User: An exposed beta strand offers backbone hydrogen bonds, but its side chains mix greasy, polar and charged groups. How can a minibinder suit such a site on this KGK family protein from Anabaena?

Target: MNNKYIPLNCGDDILSLGKDIFKISRFKELVIREIRENLMLQTCNSEQQSQGSIIQLFKTVQVGEEVIDISNIQFQFFKDCQLLIRGNKNWQTGKLKVQISISPLGKQADEVYIEFYSDELDEPLTLENLPQISKNMTYSKSYY

Starting binder: SNFLVFIYDPDGNPVMVFADLDDKEDIEEALEEVEEKIKEVKSEEVREDLIDEAEELKTKLEEQ

Predicted structure:
């Protein structure tokens, strides 16, 4: 019962962050683009000589004496936000959890996964509440 | 800045974690995830690094 975040799988849900408003599908595109652009930034040593892009530094990592290939980097961000689920009339205030997976070697598709925790979800901590919380979020396309 | 980064090897094993979190609820969530990853790790050196990160998160949580 410790996962308070509910997945946002509907791209047409509306997200408000500060003064900006996004469709979830558009927000995913913008986030992955921004991360990729940052990973392509050039690095320099202390003498301002270019060392290549940041993503090239993430092809391997050294742990002790071992050099380990990196297949995947997962970034997670937490943001206060407001959410309007498609079909609902009222915004919900809460916290956004954004997970971005990047494959530096390009062997897997990059992915964005978004979850939301509503401030209005003050539920008892029992396993049986998770399905009701998901249905109470009223994902109209998720009702089967 | 409120973020957490996990790095994985080709077999899907966690090999590194970085965290920069200021919010108590976010630190608690991150700590739970790091402790779950520690259970998945095969390399003792990687496990020790992840444990060190978890202890840093615990210390920061106590400062809240």
């Amino acid at each position: 019962m410790n996962n308070k975040y509910i997945p946002l799988n509907c791209g047409d849900d509306i997200l408000s962050l500060g003064k900006d408003i996004f469709k979830i599908s558009r927000f995913k595109e913008l986030v992955i683009r921004e991360i990729r652009e940052n990973l392509m930034l050039q690095t320099c040593n202390s003498e301002q000589q270019s060392q290549g892009s940041i993503i090239q530094l993430f092809k391997t990592v050294q742990v002790g004496e071992e050099v380990i290939d990196i297949s995947n980097i997962q970034f997670q961000f937490f943001k206060d936000c407001q959410l309007l689920i498609r079909g609902n009339k009222n915004w919900q205030t809460g916290k956004l959890k954004v997970q971005i997976s990047i494959s530096p070697l390009g062997k897997q598709a990059d992915e964005v996964y978004i979850e939301f925790y509503s401030d209005e979800l003050d539920e008892p901590l029992t396993l049986e509440n998770l399905p009701q919380i998901s249905k109470n979020m009223t994902y109209s396309k998720s009702y089967y | 800045s409120n973020f957490l980064v996990f790095i994985y090897d080709p077999d899907g094993n966690p090999v590194m974690v970085f965290a920069d979190l200021d919010d108590k609820e976010d630190i608690e969530e991150a700590l739970e995830e790091v402790e779950e990853k520690i259970k998945e790790v095969k390399s003792e050196e990687v496990r020790e690094d992840l444990i060190d990160e978890a202890e840093e998160l615990k210390t920061k949580l106590e400062e809240q």

Reply: The structures here are modeled, so every effect on binding is a prediction rather than a measurement. The binder's first strand pairs with the target's Ser71 to Phe78 stretch. Its first helix brings acidic side chains to target Lys95 and Lys97, and its second rests against target Val63. This design is the current lead.

User: What about phenylalanine 6 to tyrosine, aspartate 23 to asparagine and glutamate 33 to arginine?

Reply: Binder Phe6 pairs with the backbone of target Gln74, Asp23 forms a salt bridge with target Lys95, and Glu33 engages target Gln76 and Lys97. The candidate is predicted to bind far more weakly, with no reliable placement. Arginine may repel Lys97, though the three effects cannot be separated.

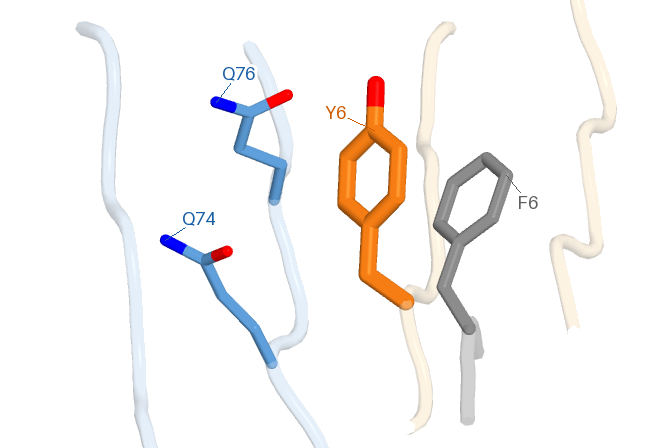
Phenylalanine 6 to tyrosine, with the old side chain gray, the new one orange, and target Gln74 and Gln76 blue. The close-ups each come from a single predicted structure, whose polar contacts are dashed; the text counts only contacts that most of the models share.

User: How about leucine 4 to threonine with phenylalanine 6 to glutamate?

Reply: Binder Leu4 pairs with and lies against target Gln76, beside the pairing made by Phe6. This is computed to be strongly unfavorable, and no convincing complex forms. Both changes remove nonpolar surface that may shelter the hydrogen bonds between the strands.

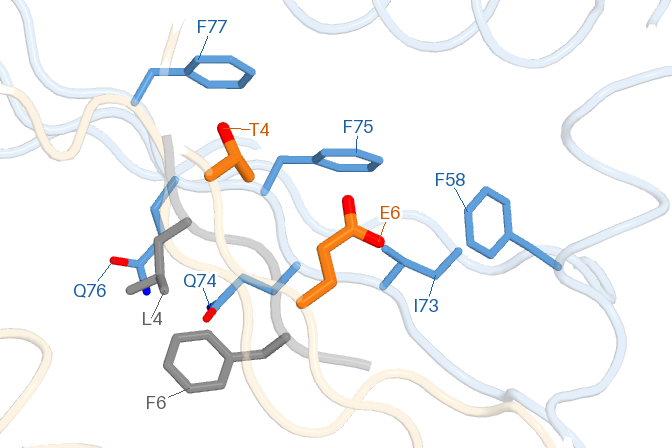
Leucine 4 to threonine and phenylalanine 6 to glutamate, overlaid on the earlier pose near target Gln74 and Gln76.

User: And leucine 4 to glutamate, valine 5 to leucine and phenylalanine 6 to leucine?

Reply: Between those two pairing residues, binder Val5 touches target Phe75. The candidate is predicted to bind much more weakly, and its position is uncertain. Glutamate is a poor strand former and leucine lacks valine's beta branching, so the pairing strand may be destabilized.

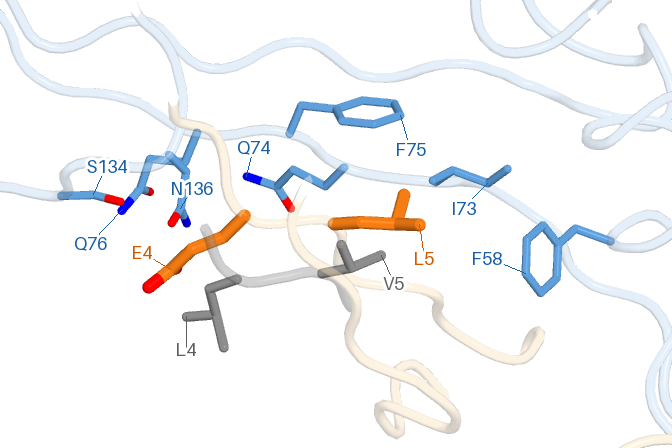
Leucine 4 to glutamate and valine 5 to leucine, near target Phe75 and Gln76.

User: What of valine 5 to tyrosine with aspartate 26 to methionine?

Reply: Binder Val5 meets target Phe75, while Asp26, in the first helix, touches target Phe78 and bridges to Lys95. The pair is computed to be very unfavorable, leaving no dependable pose. Tyrosine may be too bulky, and methionine cannot keep the salt bridge.

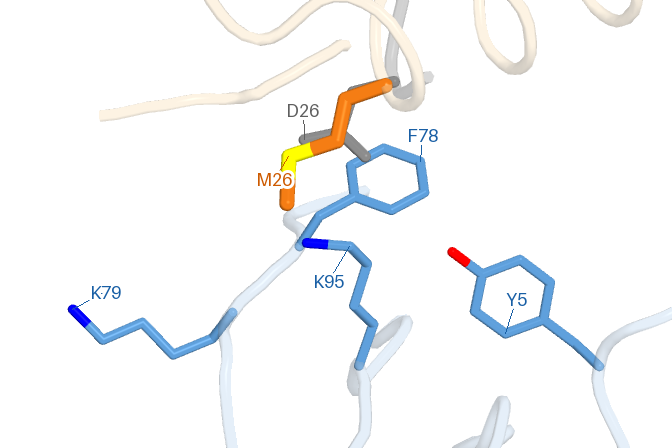
Aspartate 26 to methionine, near target Phe78 and Lys95.

User: Suppose we change asparagine 2 to methionine, proline 10 to methionine and valine 46 to glycine?

Reply: Binder Asn2 pairs with target Phe78, the loop residue Pro10 touches target Asp69 and Ser71, and Val46 meets target Val63. This candidate is predicted to bind more weakly. Met10 keeps proline's contacts, but Met2 touches Phe78 without the backbone bond, Gly46 lets go of Val63, and binder Asp23 loses its salt bridge. Those losses may add up.

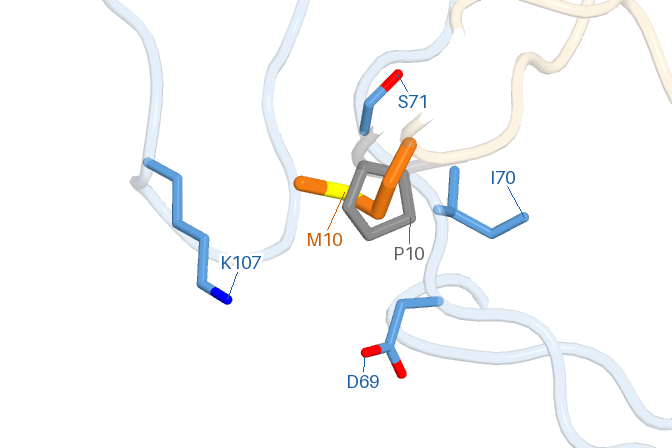
Proline 10 to methionine, near target Asp69 and Ser71.

User: What about phenylalanine 3 to tyrosine, leucine 4 to isoleucine and proline 10 to lysine?

Reply: Binder Phe3 rests on target Phe77, Leu4 on target Gln76, and Pro10 on target Asp69 and Ser71. The combination is computed to be favorable and becomes the current lead. Tyr3 and Ile4 keep the old contacts, Lys10 only grazes its neighbors, and binder Phe6 now reaches Gln76. Beta-branched isoleucine may steady the strand, but no single change can take the credit.

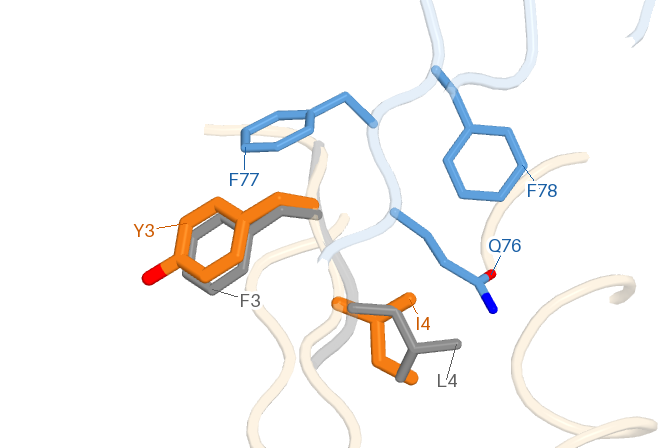
Phenylalanine 3 to tyrosine and leucine 4 to isoleucine, near target Gln76, Phe77 and Phe78.

User: And tyrosine 8 to lysine, phenylalanine 18 to tyrosine and glutamate 45 to aspartate?

Reply: Binder Tyr8 pairs with target Ser71 and Asn72 and leans on the latter. Phe18 makes no lasting contact, and Glu45 meets target Val63 and Gly64. The candidate is predicted to bind far more weakly and has no trustworthy placement. Losing the ring at position 8 may loosen that end of the strand.

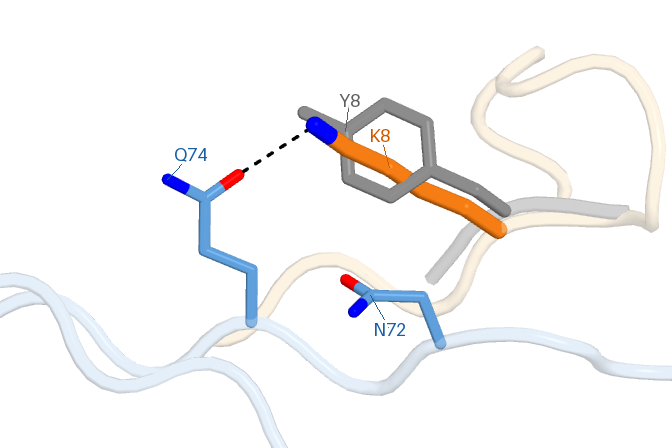
Tyrosine 8 to lysine, near target Asn72 and Gln74.

User: How does aspartate 26 to proline fare with glutamate 48 to lysine?

Reply: Binder Asp26 contacts target Phe78 and Lys95, while Glu48 has no steady partner. Predicted binding is essentially unchanged, so the current lead stays. Pro26 still touches Phe78, and Lys48 stays unengaged. Both salt bridges to Lys95 vanish, perhaps offset by binder Glu25 settling against target Tyr117.

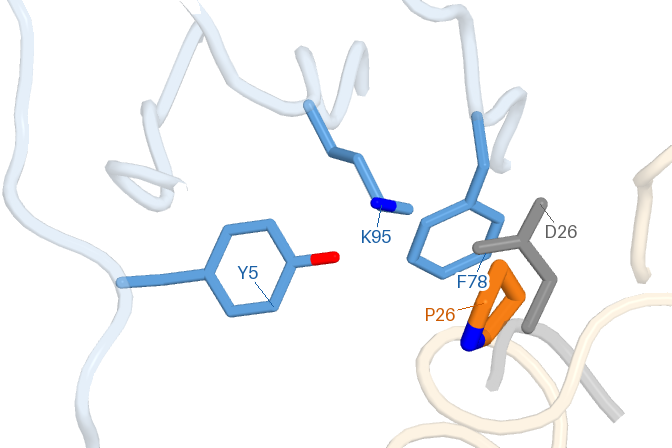
Aspartate 26 to proline, near target Tyr5, Phe78 and Lys95.

User: What about valine 15 to methionine, glutamate 29 to histidine and glutamate 32 to aspartate?

Reply: Binder Val15, on the second strand, touches target Ile68. Glu29 lies on target Tyr5 and Phe78 and bridges to Lys97, and Glu32 brushes target Met1. The set is computed to be strongly unfavorable. Met15 keeps Ile68 and Asp32 rests on Met1, but His29 loses Tyr5 and trades the salt bridge for a hydrogen bond, a plausible source of the penalty.

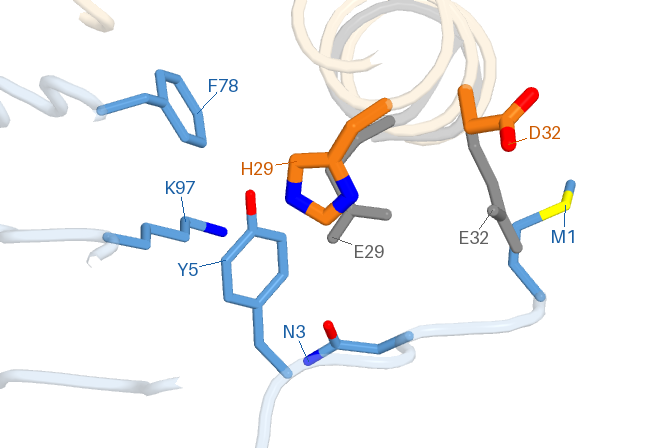
Glutamate 29 to histidine and glutamate 32 to aspartate, near target Met1, Tyr5, Phe78 and Lys97.

User: And glutamate 32 to methionine with valine 46 to leucine?

Reply: Binder Glu32 skims target Met1, and Val46 sits against target Val63. This one is predicted to bind more weakly. Met32 hardly reaches target Asn2. Leu46 keeps Val63, but binder Glu45 loses its hold on Val63 and Gly64, suggesting that the larger neighbor displaces it.

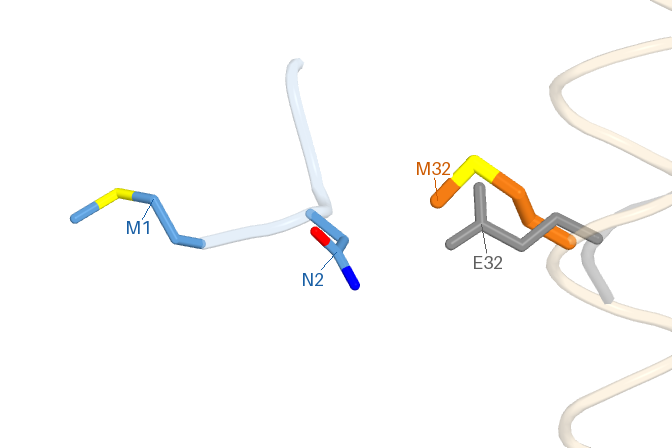
Glutamate 32 to methionine, near target Met1 and Asn2.

User: What happens with aspartate 26 to proline and glutamate 33 to glutamine?

Reply: Binder Asp26 meets target Phe78 and Lys95, while Glu33 hydrogen-bonds to target Gln76 and bridges to Lys97. The candidate is predicted to bind more tightly and becomes the current lead. Pro26 keeps Phe78 and Gln33 keeps its hydrogen bond, though both salt bridges go. Binder Asn2 gains packing against Phe78, and Lys10 a backbone bond to target Asp69. Since proline gives no gain alongside Lys48, glutamine is the likelier contributor, perhaps by easing repulsion among the helix's acidic residues.

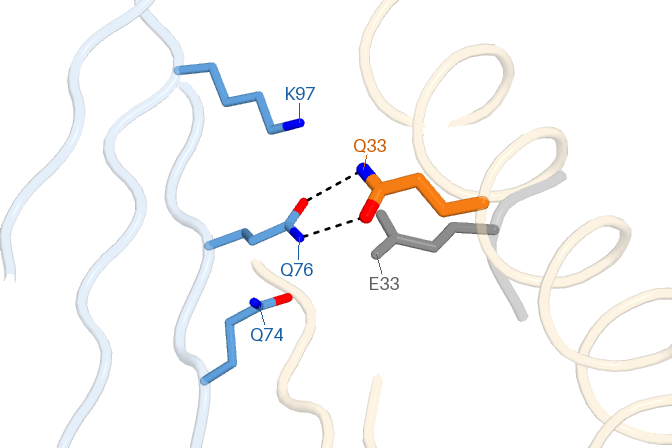
Glutamate 33 to glutamine, near target Gln74, Gln76 and Lys97.

User: How about glutamate 28 to arginine with glutamate 32 to serine?

Reply: Neither of these first-helix residues holds the target steadily in the current lead. The pair is computed to be favorable, and both changes carry forward. Arg28 just reaches target Asp122, and Ser32 grazes target Met1. Such faint contacts explain little, but binder Glu29 no longer sits close to target Glu115, so reduced repulsion may help.

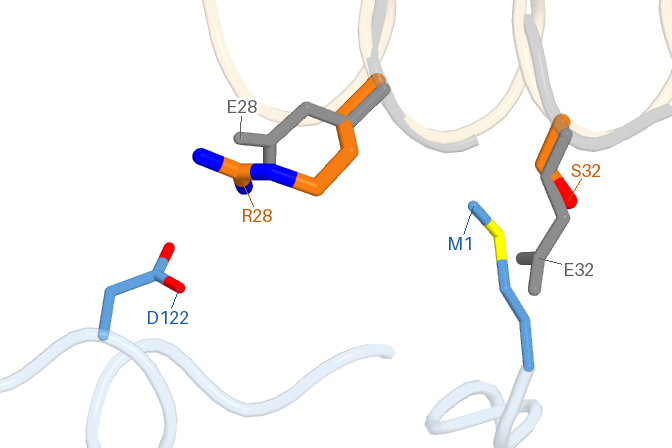
Glutamate 28 to arginine and glutamate 32 to serine, near target Met1 and Asp122.

User: And tyrosine 8 to isoleucine with glutamine 33 to asparagine?

Reply: Binder Tyr8 pairs with target Ser71 and Asn72, and Gln33 bonds to target Gln76. The candidate is predicted to bind much more weakly. Ile8 preserves the pairing and even adds contact with target Gln74, whereas Asn33 scarcely reaches Gln76. Its amide, on a chain one carbon shorter, probably falls short of hydrogen-bonding distance, although the lost ring may also matter.

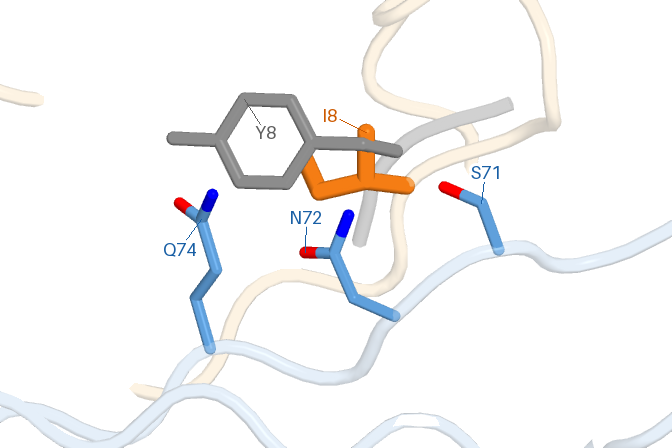
Tyrosine 8 to isoleucine, near target Ser71, Asn72 and Gln74.

User: What of valine 5 to threonine with glutamate 29 to lysine?

Reply: Binder Val5 touches target Phe75, and Glu29 spans target Tyr5, Phe78 and Lys97. Together the changes are computed to be unfavorable. The packing survives, and Lys29 gains a hydrogen bond to target Asn3. The likely costs are a positive charge beside Lys97 and a hydroxyl against the nonpolar Phe75.

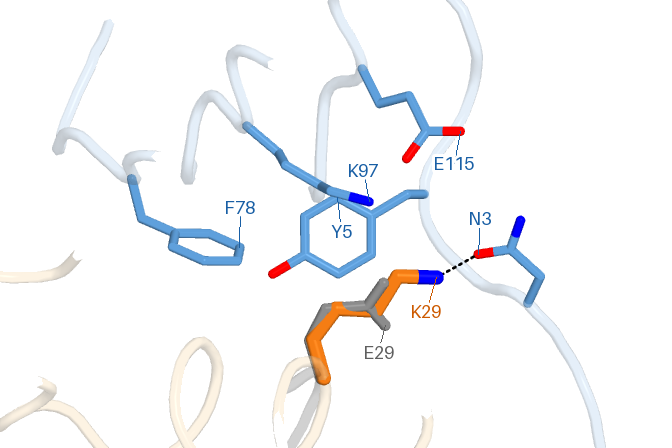
Glutamate 29 to lysine, near target Asn3, Tyr5, Phe78 and Lys97.

User: Suppose we change isoleucine 7 to arginine and lysine 10 to methionine?

Reply: Binder Ile7 nestles against target Ile70 and Ile73, while Lys10 lightly touches target Asp69 and Ser71. The candidate is predicted to bind far more weakly, without a credible pose. Forcing a charge between two isoleucines is the probable problem.

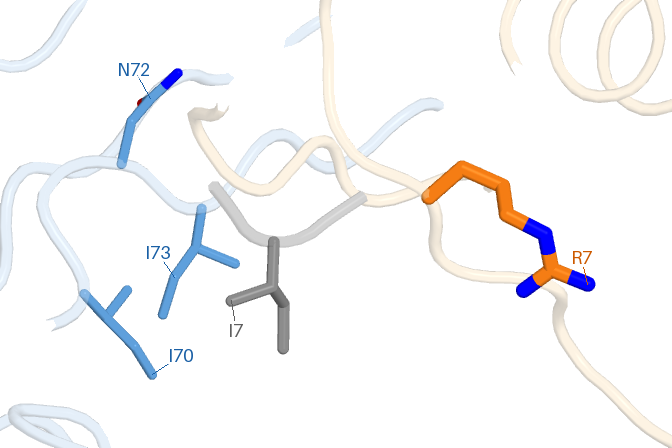
Isoleucine 7 to arginine, overlaid on the earlier pose near target Ile70, Asn72 and Ile73.

User: What about tyrosine 3 to asparagine, proline 26 to leucine and glutamate 29 to leucine?

Reply: Binder Tyr3 rests on target Phe77, Pro26 on target Phe78, and Glu29 meets target Tyr5, Phe78 and Lys97. This is computed to be very unfavorable. Contacts with both phenylalanines persist, but Leu29 loses Tyr5 and the salt bridge, and binder Ile7 slips off target Ile73. The missing carboxylate and the smaller side chain at position 3 may both contribute.

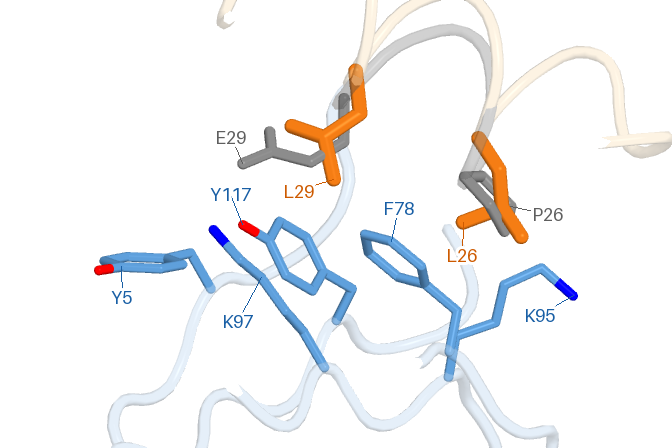
Proline 26 to leucine and glutamate 29 to leucine, near target Tyr5, Phe78 and Lys97.

User: And tyrosine 3 to isoleucine with phenylalanine 6 to glycine?

Reply: Binder Tyr3 lies against target Phe77, and Phe6 pairs with target Gln74. The candidate is predicted to bind much more weakly. Both contacts remain, though the second strand's packing shifts, with binder Met16 giving up target Val61 to Val15. Flexible glycine may undermine the pairing strand, and two aromatic rings are gone.

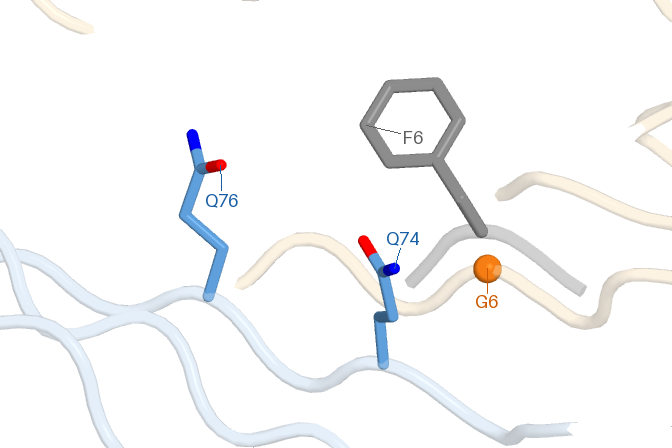
Phenylalanine 6 to glycine, near target Gln74 and Gln76.

User: How about phenylalanine 6 to methionine with glutamate 45 to glutamine?

Reply: Binder Phe6 pairs with target Gln74, and Glu45 now only skims target Val63 and Gly64. The pair is computed to be unfavorable. Met6 keeps the backbone bond and Gln45 still brushes Val63, so the contacts offer no clear explanation.

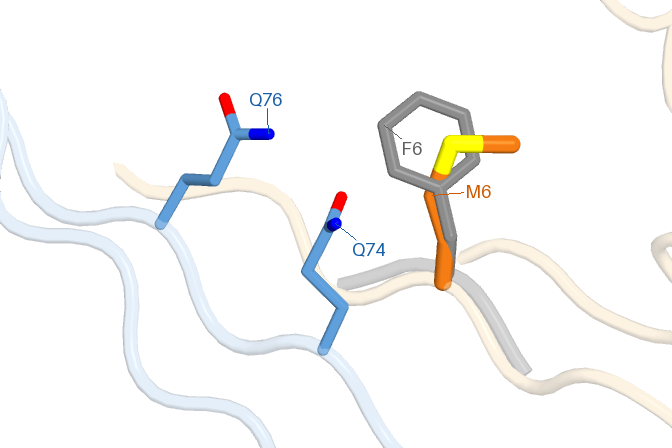
Phenylalanine 6 to methionine, near target Gln74 and Gln76.

User: Which design comes out best?

Reply: The best is the current lead: SNYIVFIYDKDGNPVMVFADLDDKEPIREALSQVEEKIKEVKSEEVREDLIDEAEELKTKLEEQ

It carries Tyr3, Ile4, Lys10, Pro26, Arg28, Ser32 and Gln33. It is predicted to bind far more tightly than the starting design, with a confidently modeled interface.

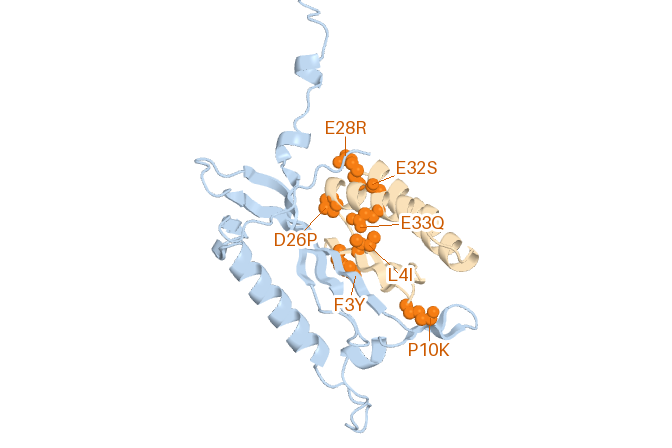
The final complex, with the target pale blue, the binder pale orange and the changed side chains as orange spheres.

User: So what does this target want from a binder?

Reply: The predictions favor a strand at binder positions 2 to 8 that pairs with target Ser71 to Phe78. They favor an aromatic ring at 3 against target Phe77, a branched nonpolar residue at 4, valine at 5 against target Phe75, isoleucine at 7 against target Ile70 and Ile73, and phenylalanine and tyrosine at 6 and 8.

On the first helix, they favor glutamate at 29, lying on target Tyr5 and Phe78 while bridging to Lys97, and glutamine at 33, long enough to reach target Gln76. Proline is accepted at 26, less negative charge at 28 and 32 appears helpful, and salt bridges to target Lys95 seem dispensable.

They argue against charged residues or glycine at binder positions 4 to 8, extra bulk or polarity at 5, loss of the carboxylate at 29, a shorter amide at 33, and glycine or leucine at 46. Because the changes come in groups, each preference for a single position remains an inference.